The target is a DUF4406 domain-containing protein from Treponema. Its binding site is a mostly helical surface where aromatic and aliphatic side chains lie among charged ones, and the binder is a 115-residue nanobody (VHH).

Target sequence: MIVYISGPITGIKNNNTEAFYKMEKALKKSFEKLPYFKIVNPQRLAIRVDAYFKEISRVLKKEKRPRWEDYMRACIAELAGCSHVVVLENYKKSKGVKVELFLAKLLGIPIFFSLEELRNNYKKF

Starting nanobody: QLQLVESGGGLVQAGGSMRLSCAASRNVGFGVLGWHRQAPGKQRELVAKIFRGDTDYADSVKGRFTISRDNTKNTVYLQMNSLKVEDTAVYYCAAFGFSNFRTYWGQGTQVTVSS

The predicted pose of the binder on its target:
């Protein structure tokens, strides 16, 4: 089980970091004993993108900062390898979530709008 | 993983032109792409690098070589003009990628400039 956390980032206090990490903790508590359990958290992925652009800036001797598309490219690449998507609250106005849900539907990745919904679905297996 | 395959090398007369191509097996995204070369008995040296529209060149090739990128073909090019015998080397494509913060290398293509 590889779970992608989808949720709004732009225009929310602290880029909605608290909500992403709260969901991550809850997912670990629910599924940590499963073999091959992994969480893809966009907040952690954003940190890696920032670090990578620091290295690019060093190599080029010019300041390069990530754009929204750079974060989305990294997130989309990881989403493609996920088995499940869990969506945070207040997602309906998020451009990033709209893109992620559209791609999840195209790829046949099941989408869950709460942790309880995911728990109930997993038990069917 | 990511594979890089160079092509377009061969024999060319001094003062001539040649275009090298490097096909990537997948989209390298926001990677830094470049060309290096290794002449016999010398260390591998940077020739050119590109990140989006930003380019940089070794002093020895400035004004003669142009690096470019076609994202629709996952291909990076090196246009080499006004070639000199000193440009004779094996040319390697390189990509610095996000996944592991490491450089991927092609197998190289021989460029020989005859006088």
């Amino acid at each position: 089980m590889i779970v992608y956390i989808s949720g709004p980032i732009t225009g929310i206090k602290n880029n909605n970091t608290e909500a992403f990490y709260k969901m991550e903790k809850a997912l670990k508590k629910s599924f940590e004993k499963l073999p091959y359990f992994k969480i893809v958290n966009p907040q952690r992925l954003a940190i890696r993108v920032d670090a990578y652009f620091k290295e690019i800036s060093r190599v080029l001797k010019k300041e390069k900062r990530p754009r929204w598309e750079d974060y989305m490219r990294a997130c989309i690449a990881e989403l493609a390898g996920c088995s499940h998507v869990v969506v945070l609250e207040n997602y309906k106005k998020s451009k990033g979530v709209k893109v992620e849900l559209f791609l999840a539907k195209l790829l046949g990745i099941p989408i869950f709008f709460s942790l309880e919904e995911l728990r109930n679905n997993y038990k069917k297996f | 993983q990511l594979q890089l395959v160079e092509s377009g090398g061969g024999l060319v007369q001094a003062g001539g032109s040649m275009r090298l191509s490097c096909a990537a097996s997948r989209n390298v995204g926001f990677g830094v792409l470049g060309w290096h070369r290794q002449a016999p008995g010398k260390q591998r040296e940077l020739v050119a690098k590109i990140f989006r529209g930003d380019t940089d060149y070794a002093d020895s090739v400035k004004g003669r070589f142009t690096i470019s990128r076609d994202n629709t073909k996952n291909t990076v090019y090196l246009q080499m003009n006004s070639l000199k015998v000193e440009d004779t080397a094996v040319y390697y494509c390189a990509a610095f990628g996000f996944s592991n913060f490491r450089t991927y290398w092609g197998q190289g293509t021989q460029v020989t400039v005859s006088s």

All structures and effects on binding are computed estimates, and none has been tested by experiment. Numbering is sequential along each chain rather than by an antibody scheme.

In the starting model, CDR1 and CDR3 meet around target Tyr52, while CDR2 reaches toward target Ile56, Leu60 and Lys64. Each variant is made from, and compared with, the parent sequence, the best design up to that point.

The first variant carries F30Y in CDR1. Binder Phe30 lies against target Tyr52, Phe53, Asp70 and Arg73, and its backbone hydrogen-bonds to Tyr52. The predicted effect on binding is unfavorable, and the mutation is dropped. No reliable pose emerges, so the part played by the added hydroxyl is unclear.

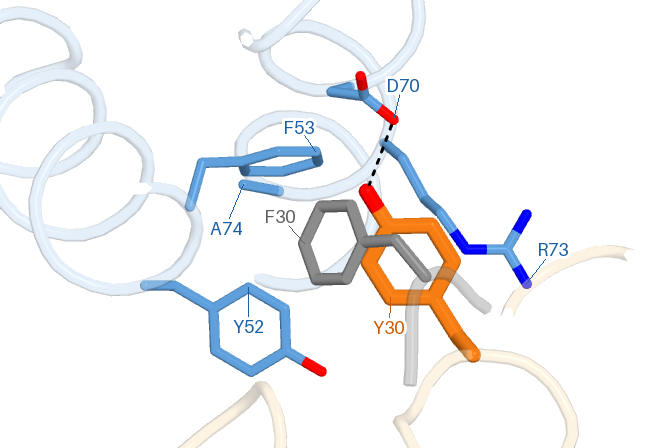
F30Y beside target Tyr52, Phe53, Asp70 and Arg73, with the old side chain gray, the new one orange and target residues blue. In every panel, a dashed line is a polar contact in that particular model; the text goes by what most predictions agree on, which may be fewer bonds.

F51L alters CDR2, where binder Phe51 contacts target Phe53, Ile56, Leu60 and Lys64. The modeled interface is likely worse than that of the parent sequence. The variant cannot be placed with confidence, but leucine may fit this largely nonpolar patch less well than a flat ring does.

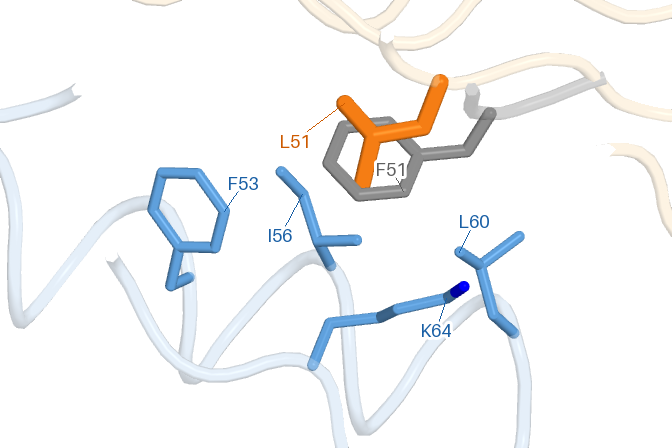
F51L with target Phe53, Ile56, Leu60 and Lys64.

F101Y adds a hydroxyl to a CDR3 ring that touches target Ala51, Tyr52 and Glu55. With this mutation, predicted binding weakens. The geometry is uncertain, though one possible cost is partial burial of a polar group without a partner.

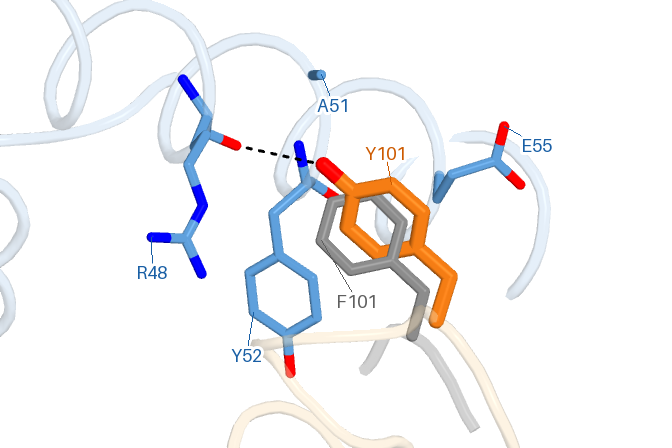
F101Y with target Arg48, Ala51, Tyr52 and Glu55.

G31V and F98Y are made together. Binder Gly31 only grazes target Tyr52, whereas binder Phe98 rests on target Arg48, Val49, Tyr52 and Ala74. The computed effect is favorable, and this variant becomes the parent sequence. Tyr98 keeps the ring's contacts and adds a backbone hydrogen bond to target Arg48. Binder Asp54 gains a salt bridge to target Lys62, while binder Phe30 loses its hydrogen bond. The new polar contacts may account for the gain, but neither mutation can be credited alone.

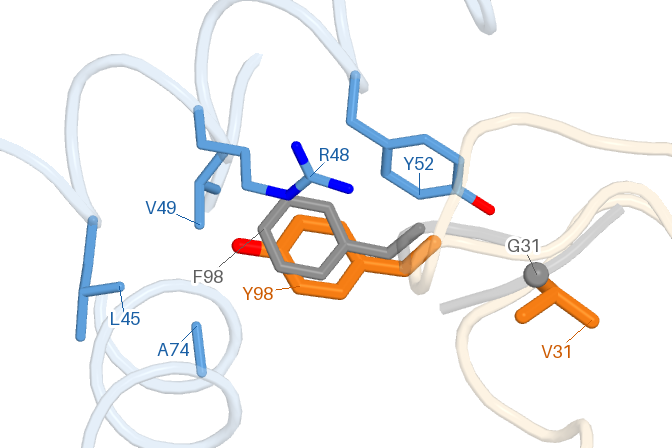
F98Y and G31V with target Leu45, Arg48, Val49, Tyr52 and Ala74.

The next variant pairs F51W with Y98V, enlarging the ring on the target's Ile56 and Leu60 patch and removing the ring on target Arg48, Val49 and Tyr52. Its interface is predicted to be poorer than the parent's, and no dependable pose is found. Crowding at one position or lost packing at the other could be responsible.

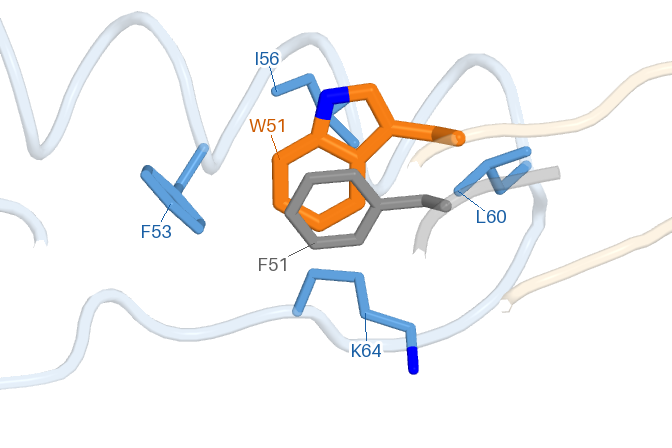
F51W with target Phe53, Ile56, Leu60 and Lys64.

G97T replaces a CDR3 glycine that has only marginal contact with target Tyr52. Modeled binding holds about steady, and the parent sequence is retained. Thr97 remains peripheral. Binder Phe30 recovers its hydrogen bond and its packing against target Tyr52 and Phe53, without evident benefit.

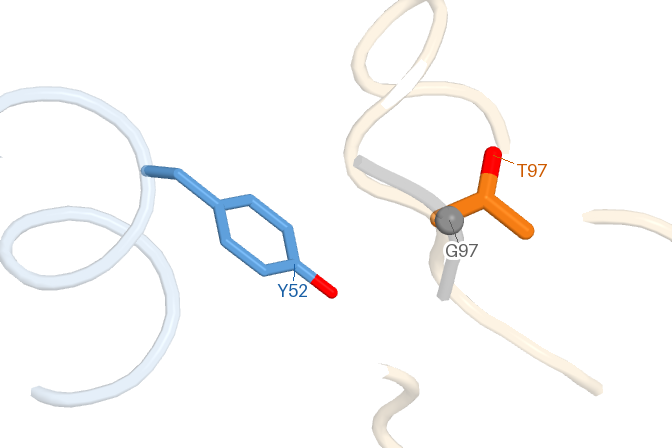
G97T with target Tyr52.

V32K changes a CDR1 valine that sits against target Ile56. The predicted effect is strongly unfavorable. No trustworthy pose results, but a long, charged side chain is plausibly ill suited to a small hydrophobic contact.

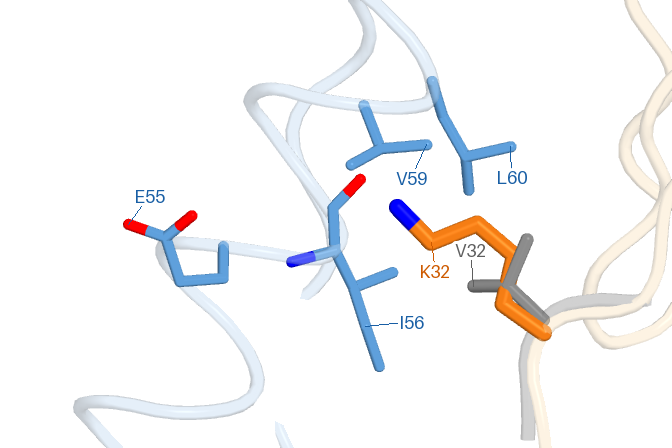
V32K laid onto the earlier design's pose, with target Glu55, Ile56, Val59 and Leu60.

R52Y is combined with Y98D. Binder Arg52 forms a salt bridge with target Asp70 and touches the like-charged target Arg67, while binder Tyr98 covers the surface around target Val49. The modeled interface is likely far worse than the parent's, and its geometry is unresolved. Loss of the salt bridge and substitution of a carboxylate for a packed ring may both contribute.

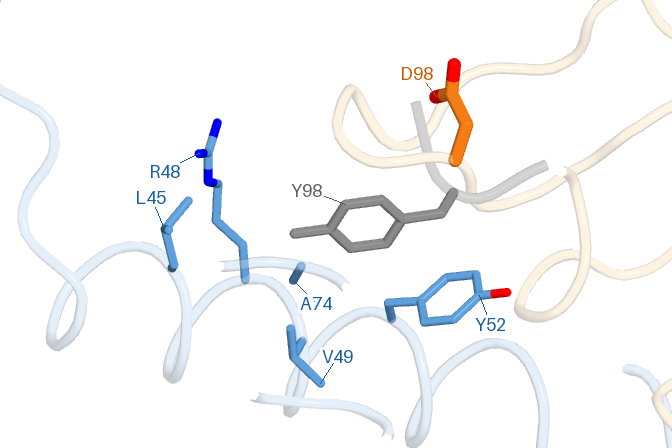
Y98D with target Leu45, Arg48, Val49, Tyr52 and Ala74.

V31S revisits CDR1, where binder Val31 just brushes target Tyr52. With V31S, predicted binding improves, and serine is carried forward. Ser31 makes equally little contact, but binder Phe30 regains its hydrogen bond and its packing on target Tyr52 and Phe53. Binder Phe51 and Arg52 stop packing against target Lys64 and Arg67, respectively. A small polar residue may suit the loop better, although G97T restores the same Phe30 contacts without a gain, so contacts alone do not explain the result.

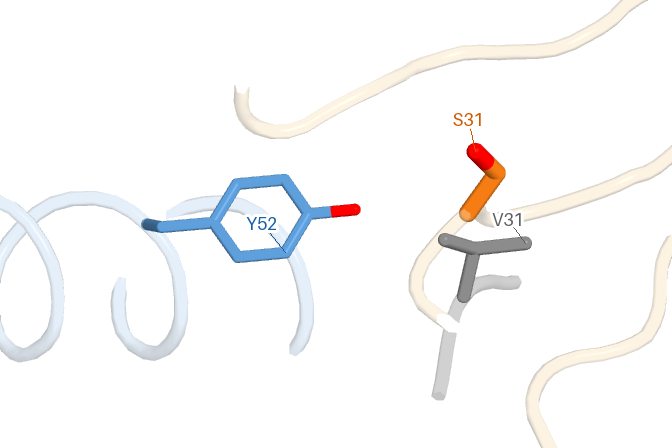
V31S with target Tyr52.

F30E and F96I replace two binder rings that each pack against target Tyr52 and hydrogen-bond to it through the backbone. Phe30 also touches target Phe53, Asp70 and Arg73, and Phe96 touches target Glu55. The computed effect is strongly unfavorable, with no credible pose. The pair probably strips aromatic packing from Tyr52, and the glutamate may also be repelled by target Asp70.

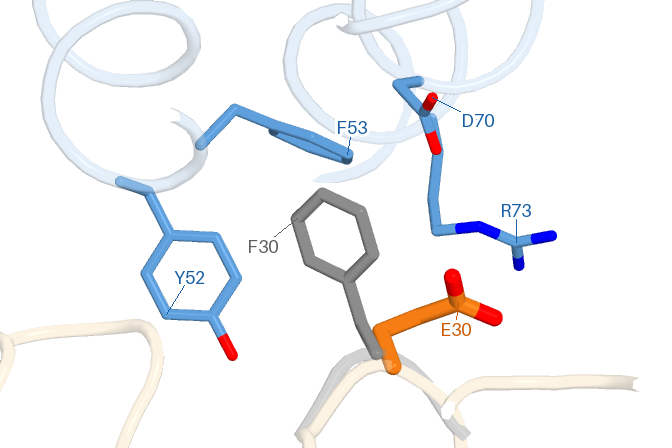
F30E with target Tyr52, Phe53, Asp70 and Arg73.

S99T adds a methyl group to binder Ser99, whose backbone hydrogen-bonds to target Arg48. The interface is expected to be much worse than that of the parent sequence. The model settles on no clear pose, but a branched side chain might distort this stretch of CDR3 and displace its backbone.

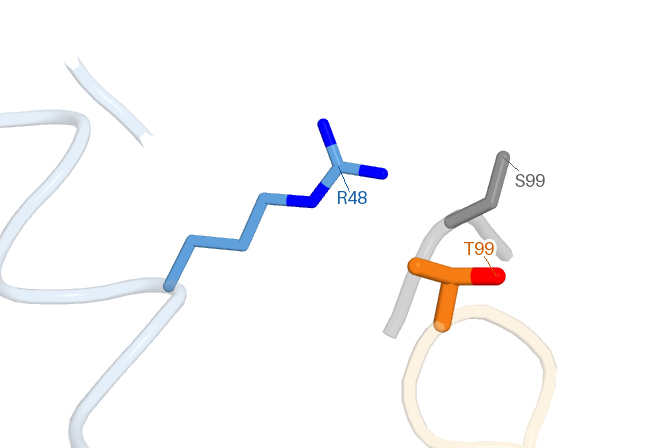
S99T with target Arg48.

F30Y is now made in the parent carrying Ser31 and Tyr98, where binder Phe30 again contacts target Tyr52, Phe53, Asp70 and Arg73. Predicted binding stays roughly level, and phenylalanine is kept. Tyr30 retains all of these partners except Asp70. Elsewhere, binder Lys49 loses contact with target Leu60, as does binder Tyr98 with target Ala74. The contrast with the first variant suggests that tolerance of the hydroxyl depends on the surrounding sequence.

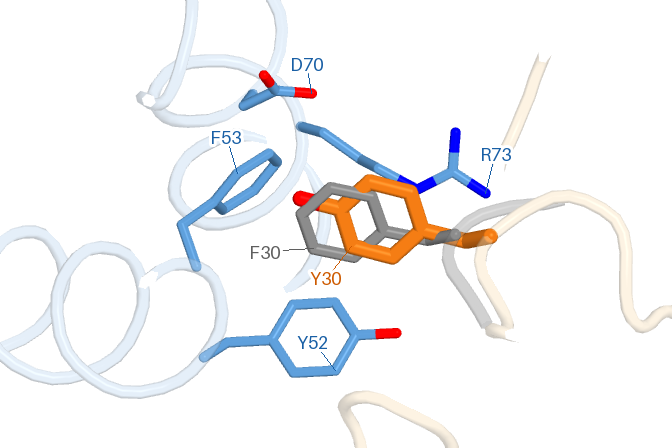
F30Y with target Tyr52, Phe53, Asp70 and Arg73.

D56L replaces binder Asp56, a CDR2 residue with no persistent target contact. The predicted effect is strongly favorable, and the variant becomes the parent sequence. Binder Leu56 packs against target Leu60, while binder Lys49 gives up its own contact there and its hydrogen bond to the backbone of target Val59. Leucine probably extends the hydrophobic patch formed by binder Phe51 enough to outweigh those losses.

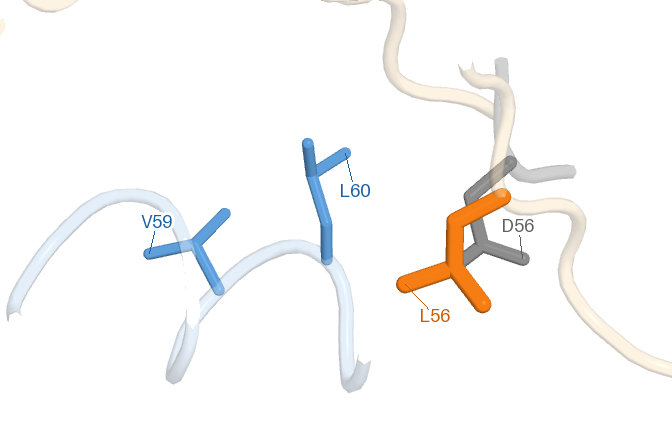
D56L with target Val59 and Leu60.

F101I removes the binder ring that now lies on target Arg48, Ala51 and Tyr52. The modeled interface is likely worse than the parent's. Ile101 finds no stable contact, and binder Tyr98 and Ser99 both lose their backbone hydrogen bonds to target Arg48. The ring may therefore help hold CDR3 against the helix.

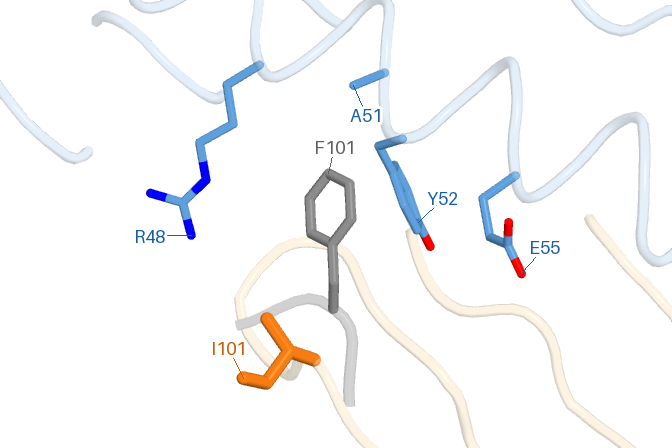
F101I with target Arg48, Ala51, Tyr52 and Glu55.

Y98V is made on its own. Binder Tyr98 contacts target Arg48, Val49, Tyr52 and Ala74, with a backbone hydrogen bond to Arg48. With Y98V, predicted binding weakens sharply. Val98 makes only a backbone hydrogen bond to target Tyr52, and binder Phe30 loses packing against target Tyr52, Phe53 and Asp70. Valine appears too short to fill the space, with consequences that reach CDR1.

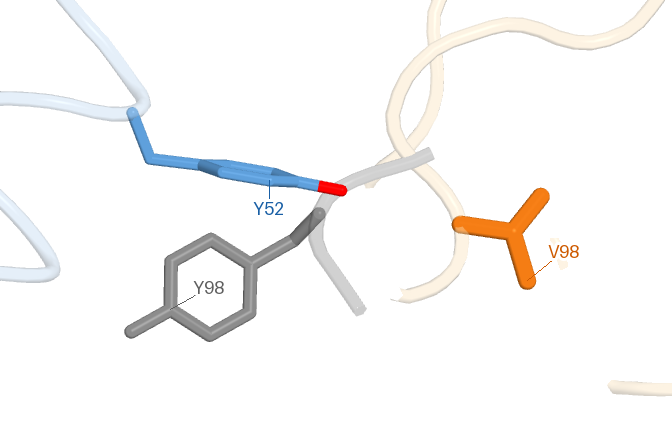
Y98V with target Tyr52, the old binder laid onto the new pose.

F30Y and F101I together alter two binder rings that touch target Tyr52, the first also contacting target Phe53, Asp70 and Arg73 and the second target Arg48 and Ala51. The computed effect is about neutral, and neither is adopted. Tyr30 loses target Asp70, and Ile101 touches target Glu55. Binder Leu56 and Phe96 gain contacts with target Lys61 and Val59, respectively, while binder Phe51 leaves target Leu60 and binder Phe96 and Tyr98 lose their backbone hydrogen bonds. This rearrangement may offset the cost seen with F101I alone.

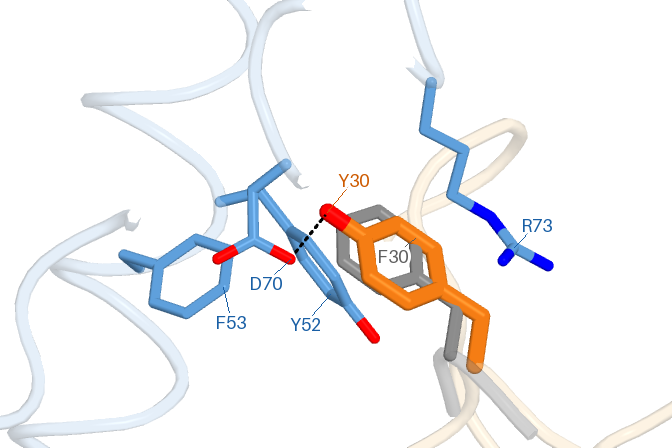
F30Y with target Tyr52, Phe53, Asp70 and Arg73.

G97T is repeated in the current parent, where binder Gly97 still only skims target Tyr52. The modeled interface is likely equal to the parent's, and glycine stays. No contacts change, which suggests room for threonine but nothing for it to gain.

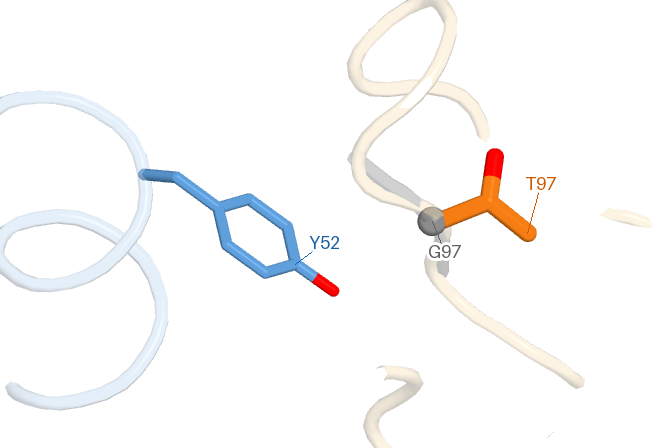
G97T with target Tyr52.

Y98L puts an aliphatic side chain in place of the ring that spans target Arg48, Val49, Tyr52 and Ala74. The predicted effect is strongly unfavorable. Leu98 still touches the first three, but loses Ala74 and the backbone hydrogen bond to Arg48. Hydrophobicity seems insufficient here without the reach and flat face of a ring.

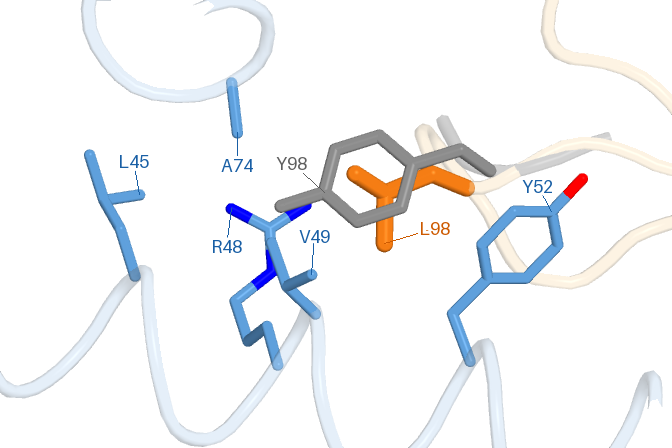
Y98L with target Leu45, Arg48, Val49, Tyr52 and Ala74.

Y98R exchanges the same ring, on the same target surface, for a long cationic side chain. With Y98R, modeled binding weakens greatly. Arg98 keeps contact with target Tyr52 and forms both a salt bridge with target Asp70 and a hydrogen bond to its backbone, but comes close to the positive target Arg73. Binder Phe30 again loses most of its packing. The new polar contacts apparently cannot repay the lost packing and the nearby like charge.

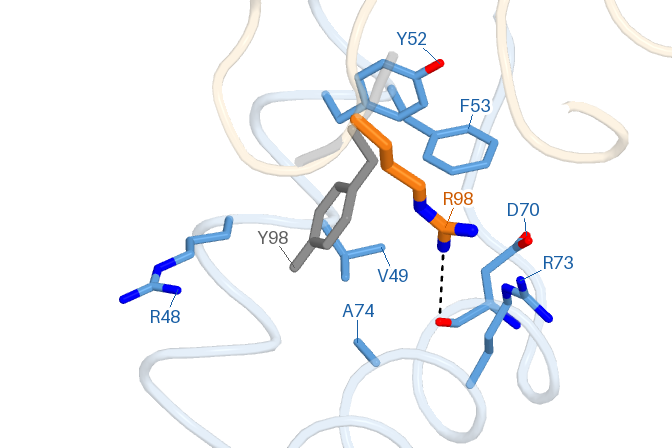
Y98R with target Arg48, Val49, Tyr52, Phe53, Asp70, Arg73 and Ala74.

The best design overall carries G31S, D56L and F98Y relative to the start. It is predicted to bind far better than the starting nanobody, and its interface is modeled with moderate confidence.

Final nanobody: QLQLVESGGGLVQAGGSMRLSCAASRNVGFSVLGWHRQAPGKQRELVAKIFRGDTLYADSVKGRFTISRDNTKNTVYLQMNSLKVEDTAVYYCAAFGYSNFRTYWGQGTQVTVSS

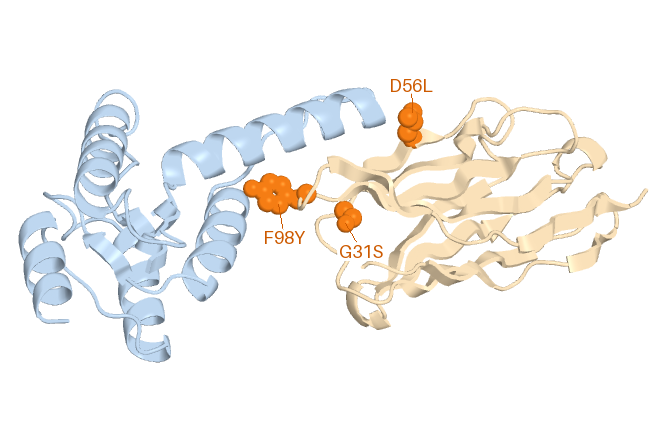
The whole final complex, with the target pale blue, the binder pale orange and side chains that differ from the start as orange spheres.

The predictions favor a binder that surrounds target Tyr52 with aromatic rings at positions 30, 96, 98 and 101. The evidence is clearest at binder position 98, where tyrosine far outperforms valine, leucine and arginine. Phenylalanine is the safest choice at 30 and 101, where tolerance of substitutes depends on context, while Phe96 is never varied alone. On the target's Ile56 and Leu60 patch, the models favor nonpolar binder residues: Val32, Phe51 and Leu56, the last giving the largest predicted gain. They also prefer serine over valine at binder position 31 and over threonine at 99. Binder Arg52 and Asp54 supply salt bridges to target Asp70 and to target Lys62 and Lys64, respectively, though their separate value is untested. The changes to avoid, on these predictions, are new charges at hydrophobic contacts, aliphatic replacements for packed rings, and branching at binder position 99.